# Nanobody variants against the RQC P-site tRNA stabilizing factor

The target is the RQC P-site tRNA stabilizing factor from Synergistota.

Target sequence, possibly one domain of the protein: MRVDKFLKLARIVKRRTVAQEMAEAGAVRVSGRVAKPSTEVRAGDQLEVDFPSRFLRVKVLTADEGEIKRKAAAFEVLEDRKVSREEPW

Starting nanobody, numbered sequentially along the chain: QVQLQESGGGLVQAGGSLRLSCTTSGFAYIIYTMSWFRQAPGEEREFVGRIFIVFGETRYADSVKGRFTISRDNAKNTFYLQMNSLKTEDTAVYYCAALRGRSEYAYWGQGTQVTVSS

Predicted complex (target, then binder):
Amino acid sequence: MRVDKFLKLARIVKRRTVAQEMAEAGAVRVSGRVAKPSTEVRAGDQLEVDFPSRFLRVKVLTADEGEIKRKAAAFEVLEDRKVSREEPW
Amino acid sequence: QVQLQESGGGLVQAGGSLRLSCTTSGFAYIIYTMSWFRQAPGEEREFVGRIFIVFGETRYADSVKGRFTISRDNAKNTFYLQMNSLKTEDTAVYYCAALRGRSEYAYWGQGTQVTVSS
């Protein structure tokens, strides 16, 4: 499944267009690599999502659309922390 | 080639206002953040404020909150720093910087001098 679609279906990002723009801006990593909107996501992958005030890291449990729509847990939270963006490094 | 160019610096009386511009060119991707920094002589570079372009959200250092505002020209590659109620301690070279996501890369402008006289 494309990472932009996964982020939307799993409700990590509310709108698919925002998920696409975040990936294009380099705010999304799939298994340690900066993702494009079209980057494939599979069960077992780790996702890192960089919000303005929040860093989220998850393990993908399923990337099957049918399972996600049937309310199967799509991911497990590995890290979810508040961040300050005052210093650029 | 990625380029950032600040402009609009100058000499201003304390209590006055000034608007800085940062013009961007040559980016092959969406910029995640555009930030303003400043550096006074003999001091380390200090964060002033940031805009998260995808979200339109802004953040400011406590020393400038309520006085400085970051905005963007939606049709253009230009970002602004509106500086109001200027103080002599705001005297510095002001830089804009662009980041991609959590990238280690930062692209910096060459800076523009702001001098606030009492």
């Amino acid at each position: 499944m494309r990472v932009d679609k996964f982020l939307k279906l799993a409700r990590i990002v509310k709108r698919r267009t925002v998920a696409q723009e975040m990936a294009e801006a380099g705010a999304v990593r799939v298994s340690g690599r900066v993702a494009k909107p079209s980057t494939e996501v599979r069960a077992g992958d780790q996702l890192e999502v960089d919000f303005p005030s929040r860093f989220l890291r998850v393990k993908v449990l399923t990337a099957d659309e049918g399972e996600i729509k049937r309310k199967a847990a799509a991911f497990e939270v590995l890290e979810d922390r508040k961040v300050s963006r005052e210093e650029p490094w | 080639q990625v380029q950032l160019q600040e402009s609009g610096g100058g000499l201003v009386q304390a209590g006055g206002s000034l608007r800085l511009s940062c013009t961007t060119s040559g980016f092959a991707y969406i910029i995640y953040t555009m930030s303003w920094f400043r550096q006074a002589p003999g001091e380390e570079r200090e964060f002033v404020g940031r805009i998260f372009i995808v979200f339109g959200e802004t953040r400011y250092a406590d020393s400038v909150k309520g006085r400085f505002t970051i905005s963007r020209d939606n049709a253009k590659n230009t970002f602004y720093l509106q500086m109001n109620s200027l103080k002599t301690e705001d005297t510095a070279v002001y830089y804009c910087a662009a980041l991609r996501g959590r990238s280690e890369y930062a692209y910096w402008g060459q800076g523009t001098q702001v001098t606030v006289s009492s």

All structures and effects on binding described here are computed, and none has been checked by experiment.

Trial 1. What happens when V54R puts an arginine in the binder's CDR2? Result: A large predicted loss, so the starting design remains the reference, the design to beat. Binder V54 rests against target E21, in a helix, whereas the arginine variant cannot be placed reliably on the target. A nearby glutamate might seem to invite a positive charge, but the site may favor a compact hydrophobic group over a long, charged one.

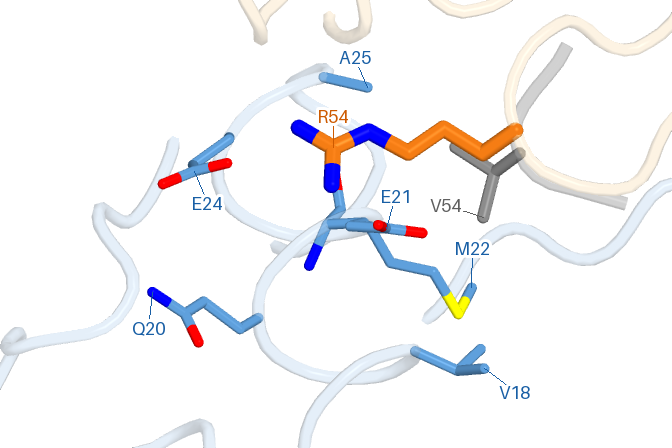
V54R overlaid on the earlier pose near target E21, M22 and A25, with the old side chain gray, the new one orange and target residues blue. Each close-up shows one of several predicted models, with close polar atoms joined by dashes; only those that persist from model to model count as bonds in the text.

Trial 2. How does I30S, in CDR1, affect the complex? Result: The variant outperforms the reference in silico and takes its place. Serine touches target E24 and A25, just as isoleucine does, so the contacts alone do not explain the gain. One possibility is that a polar side chain is more comfortable than a hydrophobic one beside the acidic target E24.

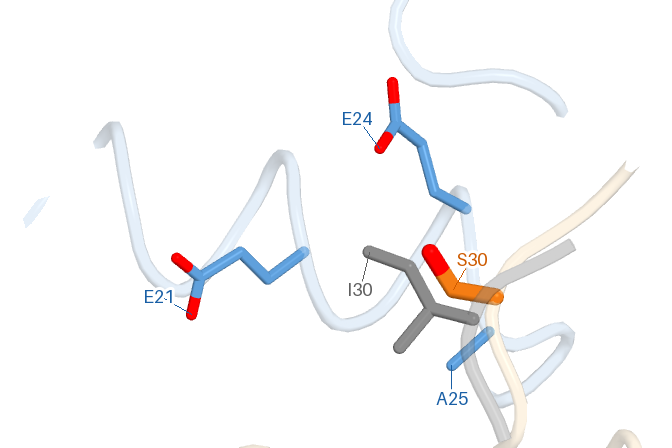
I30S beside target E21, E24 and A25.

Trial 3. Does adding one carbon with V54I make a difference? Result: The change is predicted to be tolerated, with no clear gain, and is not kept. Both valine and isoleucine lie against target E21 and M22, while binder R100 loses its contact with target G26. The helix surface appears to have room for either branched hydrophobic residue.

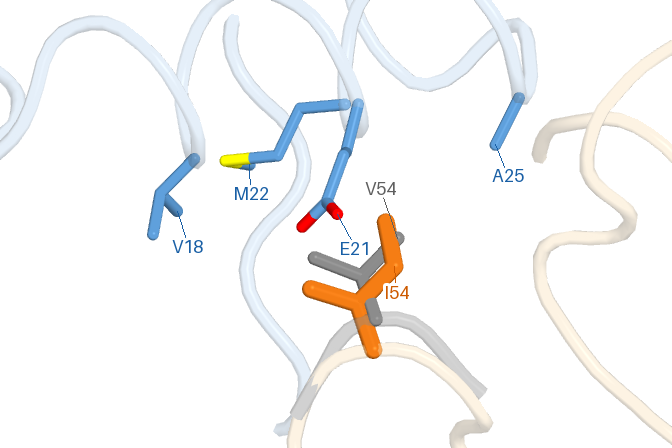
V54I with target V18, E21, M22 and A25.

Trial 4. What follows from combining I53V in CDR2 with E104P in CDR3? Result: Predicted binding is about the same, and the reference stands. Binder position 53 has no consistent target contact with either side chain. At position 104, glutamate only grazes target V34 and proline only grazes target W89. Both positions seem peripheral in this design, although the changes are not assessed separately.

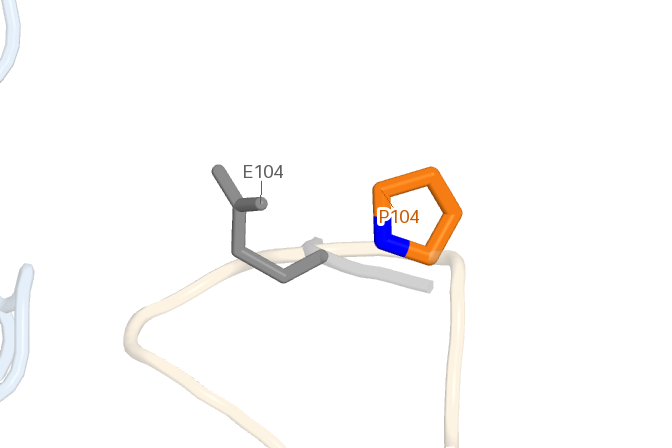
E104P, with the old binder overlaid on the new pose and no target residue near enough to draw.

Trial 5. How does V54I fare together with R102F in CDR3? Result: The pair is predicted to stabilize the complex, and both changes enter the reference. Binder position 54 still meets target E21 and M22, and binder R100 again loses target G26. Binder R102 contacts target D50 and forms a salt bridge with it. F102 instead reaches across target G26, A27, V28, R29, E48, V49, D50 and F55, and its backbone hydrogen-bonds to D50. Since V54I alone is neutral in trial 3, the gain most likely comes from R102F. A flat ring can cover the nonpolar parts of these largely strand residues, including the stems of charged side chains.

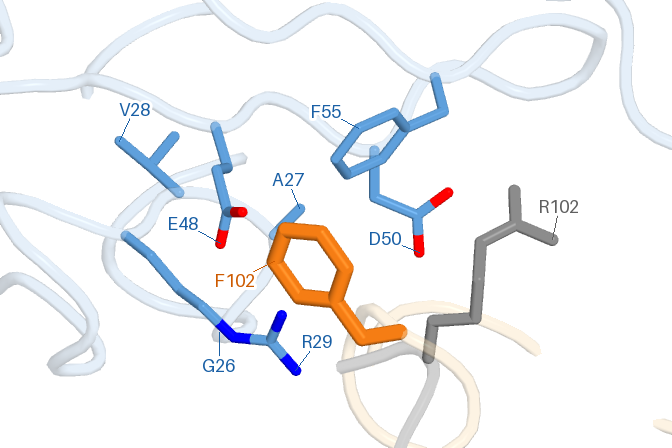
R102F among target G26, A27, V28, R29, E48, D50 and F55.

Trial 6. What does F52M, exchanging a CDR2 ring for a flexible chain, do? Result: It performs on a par with the reference in silico, and F52 stays. Methionine preserves the contacts with target P52 and R85, suggesting that hydrophobic bulk matters more here than aromaticity. Elsewhere, binder Y32 gains contact with target M22, while binder R50 loses its hydrogen bond to the backbone of target R85 and lies near that residue's like charge. These shifts have no clear net effect.

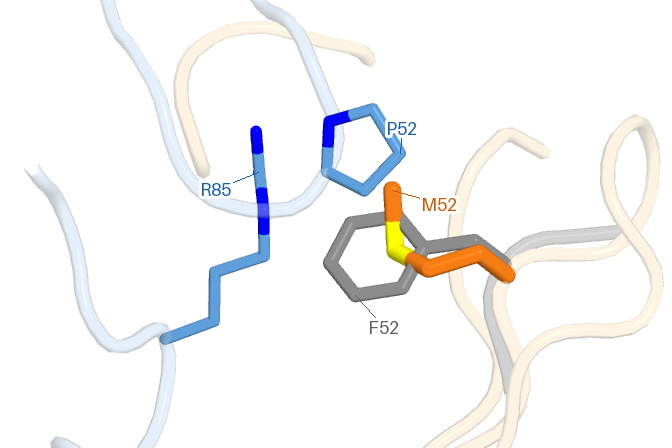
F52M next to target P52 and R85.

Trial 7. What is the effect of L99S in CDR3? Result: A predicted gain, and S99 is carried forward. Leucine and serine both contact W89, the last residue of the target sequence, so no new partner accounts for the improvement. A smaller side chain may let the bulky tryptophan settle more easily against the binder.

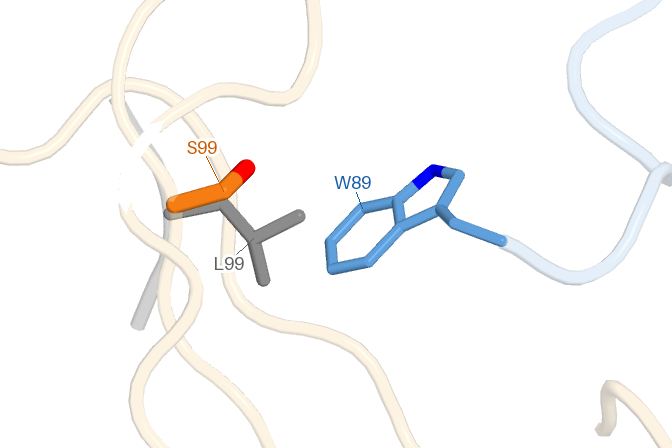
L99S beside target W89.

Trial 8. How does the complex respond to Y32T in CDR1? Result: The change is predicted to be severely damaging and is dropped. Binder Y32 lies against target A25, A27 and D50 and hydrogen-bonds to the D50 backbone. With threonine, no dependable binding arrangement emerges. Threonine also has a hydroxyl, but it is probably too short to reproduce either the reach of tyrosine or the surface of its ring.

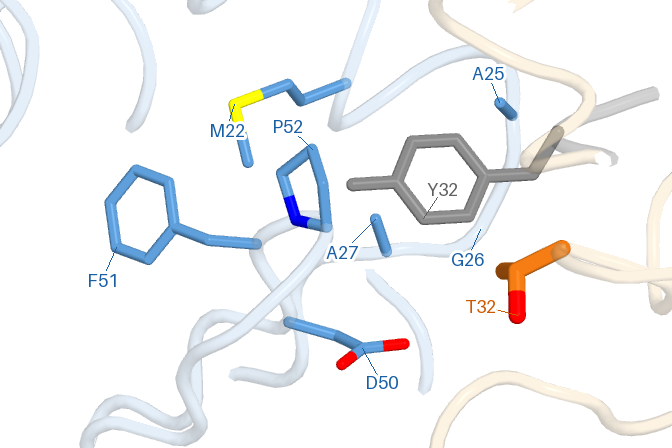
Y32T with nearby target residues including A25, A27 and D50.

Trial 9. What comes of placing a positive charge in CDR1 with S30R? Result: Essentially no predicted change, so the reference keeps S30. Arginine retains the contacts with target E24 and A25, extends to E21 and forms a salt bridge with E24. The attraction may be offset by the cost of shedding water and restraining a flexible side chain. An added salt bridge need not improve a design.

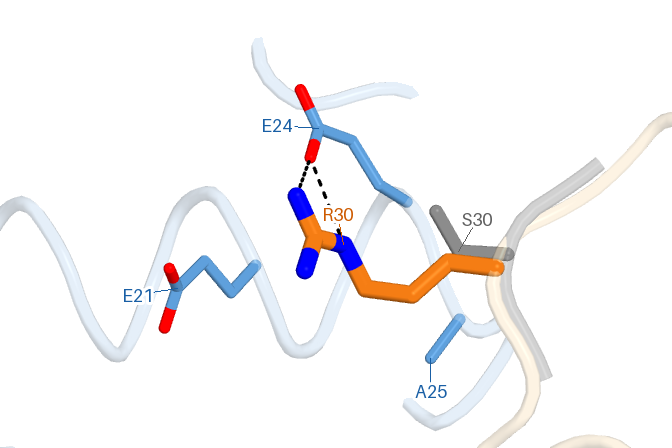
S30R near target E21, E24 and A25.

Trial 10. How do F52T and S99I perform together? Result: The variant underperforms in silico, and neither change is kept. Binder T52 still touches target P52 but no longer reaches R85. Binder R50 shifts its hydrogen bond from the backbone of target R85 to that of P52, and sits near the positive charge of R85. Binder I99 maintains contact with target W89. Reduced coverage at position 52 and renewed bulk at position 99 are both plausible causes, and this trial cannot separate them.

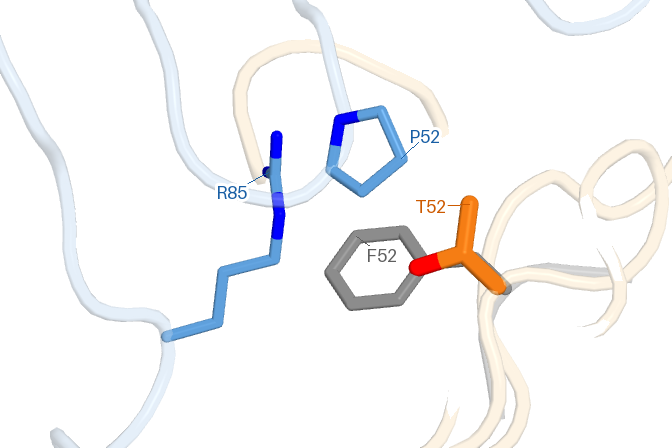
F52T with target P52 and R85.

Trial 11. What happens when F102N replaces the ring with a small amide? Result: It is predicted to destabilize the complex, so F102 remains. Asparagine hydrogen-bonds to the backbone of target G26, and its own backbone bonds to target R29 and D50. Its packing, however, shrinks to target R29 and D50. Binder S103 also stops resting against target W89, and binder E104 loses a salt bridge with target R29. The new hydrogen bonds apparently do not repay the loss of broad nonpolar contact.

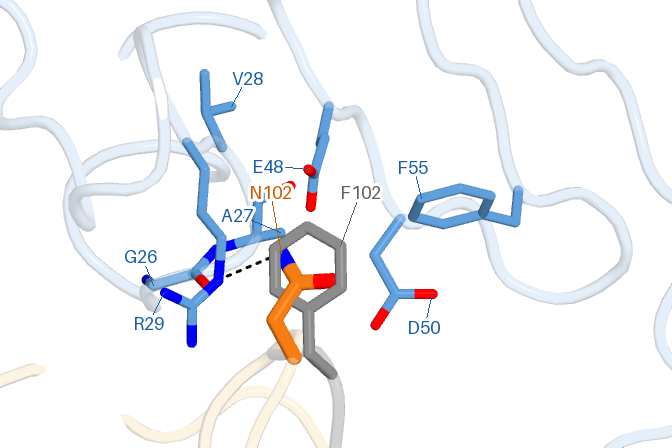
F102N among target residues including G26, R29, D50 and F55.

Trial 12. Does enlarging a CDR3 side chain with A106F matter? Result: The change is predicted to be neutral and is not adopted. Binder A106 touches target W89, whereas phenylalanine finds no lasting partner on the target. A larger residue does not necessarily make a larger interface, and the alanine contact seems to contribute little.

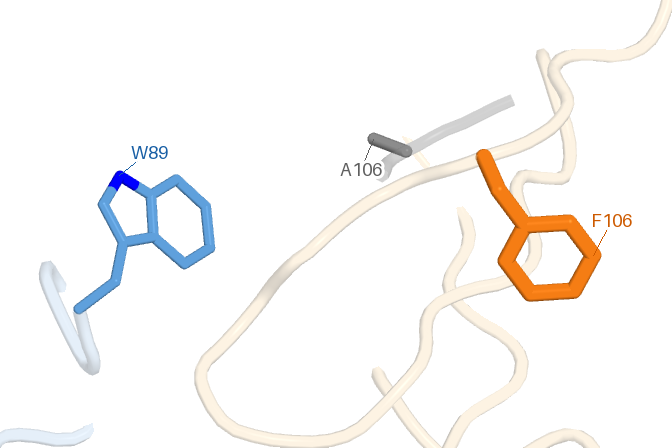
A106F and target W89.

Trial 13. What does the extra methyl group of S30T do? Result: The variant roughly matches the reference in silico, and S30 stays. Threonine meets the same target residues, E24 and A25. Serine, arginine and threonine all behave similarly here, while isoleucine trails serine, which suggests that polarity matters more than size at this position.

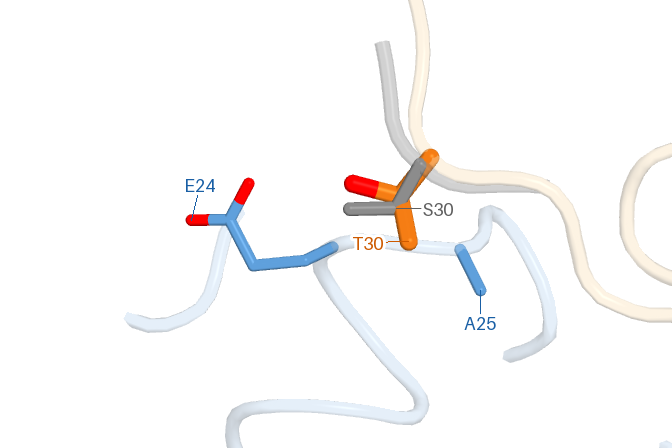
S30T beside target E24 and A25.

Trial 14. How does F102R, restoring the starting residue, fare in the present reference? Result: A large predicted loss, and the change is discarded. Arginine keeps the hydrogen bond from its backbone to target D50 and touches target D50, F55 and W89. It gives up target A27, V28, R29, E48 and V49 and comes close to the positively charged target R81. Binder Y32 gains contact with target W89 and binder G101 gains a backbone hydrogen bond with target G26, but binder S103 and A106 no longer nestle against W89. Lost coverage and charge repulsion probably both contribute, supporting the interpretation of trial 5.

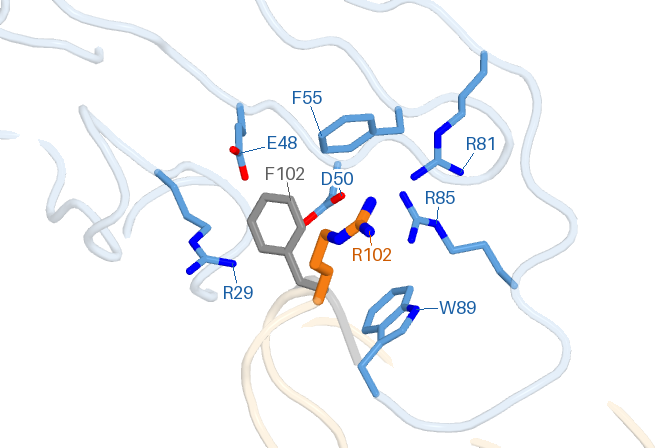
F102R with target residues including D50, F55, R81 and W89.

Trial 15. What if F102I supplies a branched hydrophobic side chain instead? Result: The variant underperforms by a wide margin in silico, leaving the reference unchanged. Isoleucine contacts target A27, R29, E48 and D50 but misses V28, V49 and F55, and its backbone hydrogen bond goes to target G26 in place of D50. The packing of binder S103 against target W89 and the salt bridge from binder E104 to target R29 also disappear. Hydrophobicity alone seems insufficient, since even asparagine fares better. Branching next to the backbone may force an awkward fit.

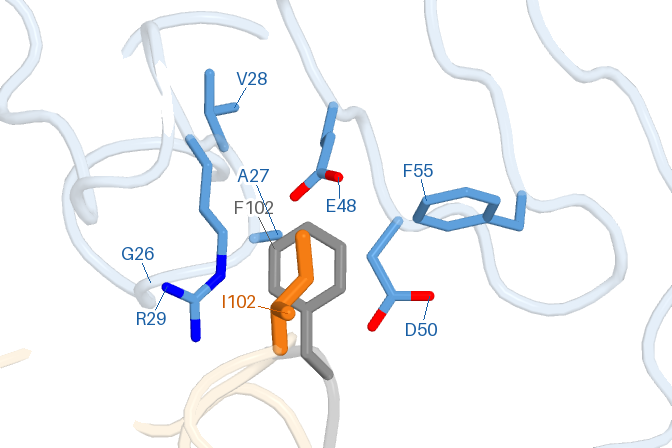
F102I among target G26, A27, V28, R29, E48, D50 and F55.

Trial 16. What is the joint effect of F52K and I54L in CDR2? Result: Together they are predicted to destabilize the complex greatly, and neither is retained. Binder K52 keeps target P52 but loses R85, while binder L54 keeps target E21 but loses M22. The binder shifts, separating its framework residues F37 and F47 from target P88 and E86, respectively, and breaking the hydrogen bond from binder R50 to the target R85 backbone. Lysine may be unwelcome near that arginine, or leucine may fit the helix poorly, but neither change can be blamed alone.

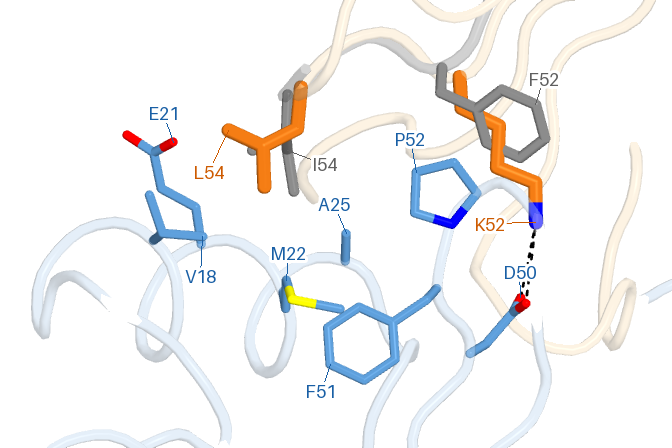
I54L and F52K with target residues including E21, M22 and P52.

Trial 17. How does F102R behave when accompanied by S103G? Result: The combination is predicted to be damaging, and the reference holds. Binder R102 touches target D50 and F55, forms a salt bridge with D50, and makes hydrogen bonds from its backbone to target D50 and W89, but lacks the ring's broad coverage. Binder S103 lies against target W89 and hydrogen-bonds to it, whereas glycine hardly reaches it. The loss is milder than with F102R alone, perhaps because a flexible neighbor lets arginine find a better orientation.

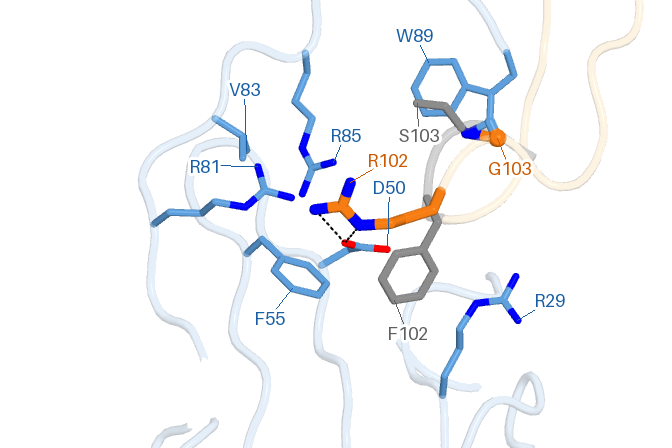
F102R and S103G near target D50, F55, R81 and W89.

Trial 18. What does a larger aromatic group, F102W, bring? Result: A predicted loss, so phenylalanine stays. Tryptophan preserves contact with target R29, E48, V49, D50 and F55, along with the hydrogen bond from its backbone to D50, but loses target A27 and V28. The double ring may be unable to sit as snugly, which points to a site that selects for size as well as shape.

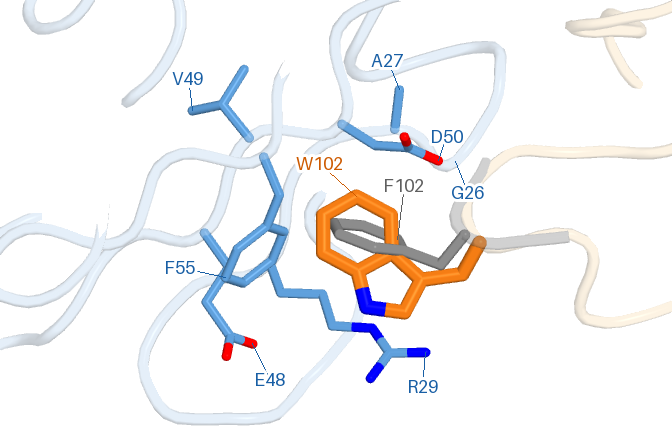
F102W among target G26, A27, R29, E48, V49, D50 and F55.

Trial 19. What happens when E104A removes a negative charge from CDR3? Result: It is predicted to be tolerated but offers no advantage, and E104 stays. The salt bridge with target R29 disappears, and alanine makes no consistent target contact. Binder S103 and A106 also lose their packing against target W89. These interactions appear dispensable, so their loss is unlikely to be the main reason that the position 102 variants underperform.

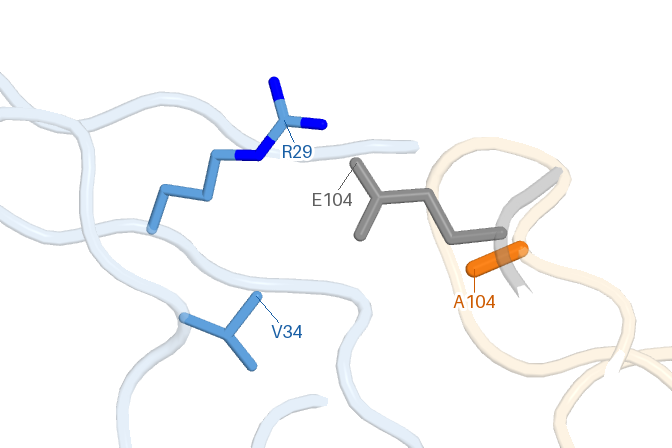
E104A with target R29 and V34.

The best design overall is the reference established in trial 7, carrying I30S, V54I, L99S and R102F. It far outperforms the starting nanobody in silico, and its interface is modeled with confidence.

Final sequence: QVQLQESGGGLVQAGGSLRLSCTTSGFAYSIYTMSWFRQAPGEEREFVGRIFIIFGETRYADSVKGRFTISRDNAKNTFYLQMNSLKTEDTAVYYCAASRGFSEYAYWGQGTQVTVSS

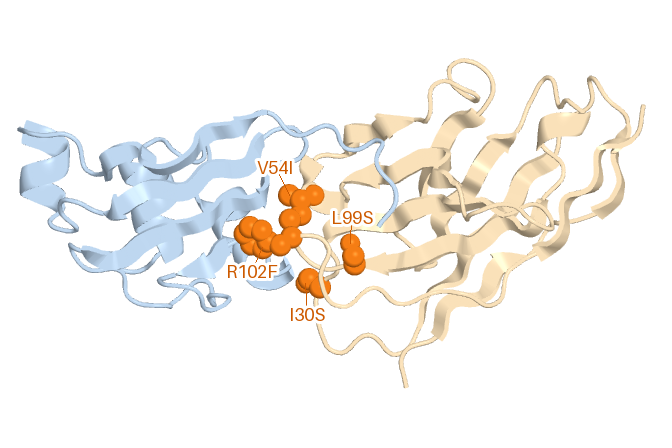
The whole final complex, with the target pale blue, the binder pale orange and the side chains that differ from the start shown as orange spheres.

The predictions favor an interface built around the binder's aromatic residues F102 and Y32. Phenylalanine at 102 covers the target surface formed by A27 to R29, E48 to D50 and F55, and it outperforms asparagine, tryptophan and especially isoleucine or arginine as single replacements. Tyrosine at 32 spans target A25, A27 and D50, a role that threonine does not fill. In CDR2, the models favor valine or isoleucine at 54 against target E21 and M22, and phenylalanine or methionine at 52 against target P52 and R85. They prefer a polar residue at binder position 30, and small serine over leucine at 99, beside target W89.

Binder F37, F47 and R50 engage the target's terminal loop, and binder F55, E57, R59, R100 and G101 add further contacts, but no trial varies these positions. The predictions argue against replacing the rings at 32 and 102, against arginine at 54, and against the pairs F52K with I54L and F52T with S99I. Salt bridges from binder positions 30 and 104 make little computed difference, so this target appears to reward well-shaped aromatic and hydrophobic contacts more than added charge pairs.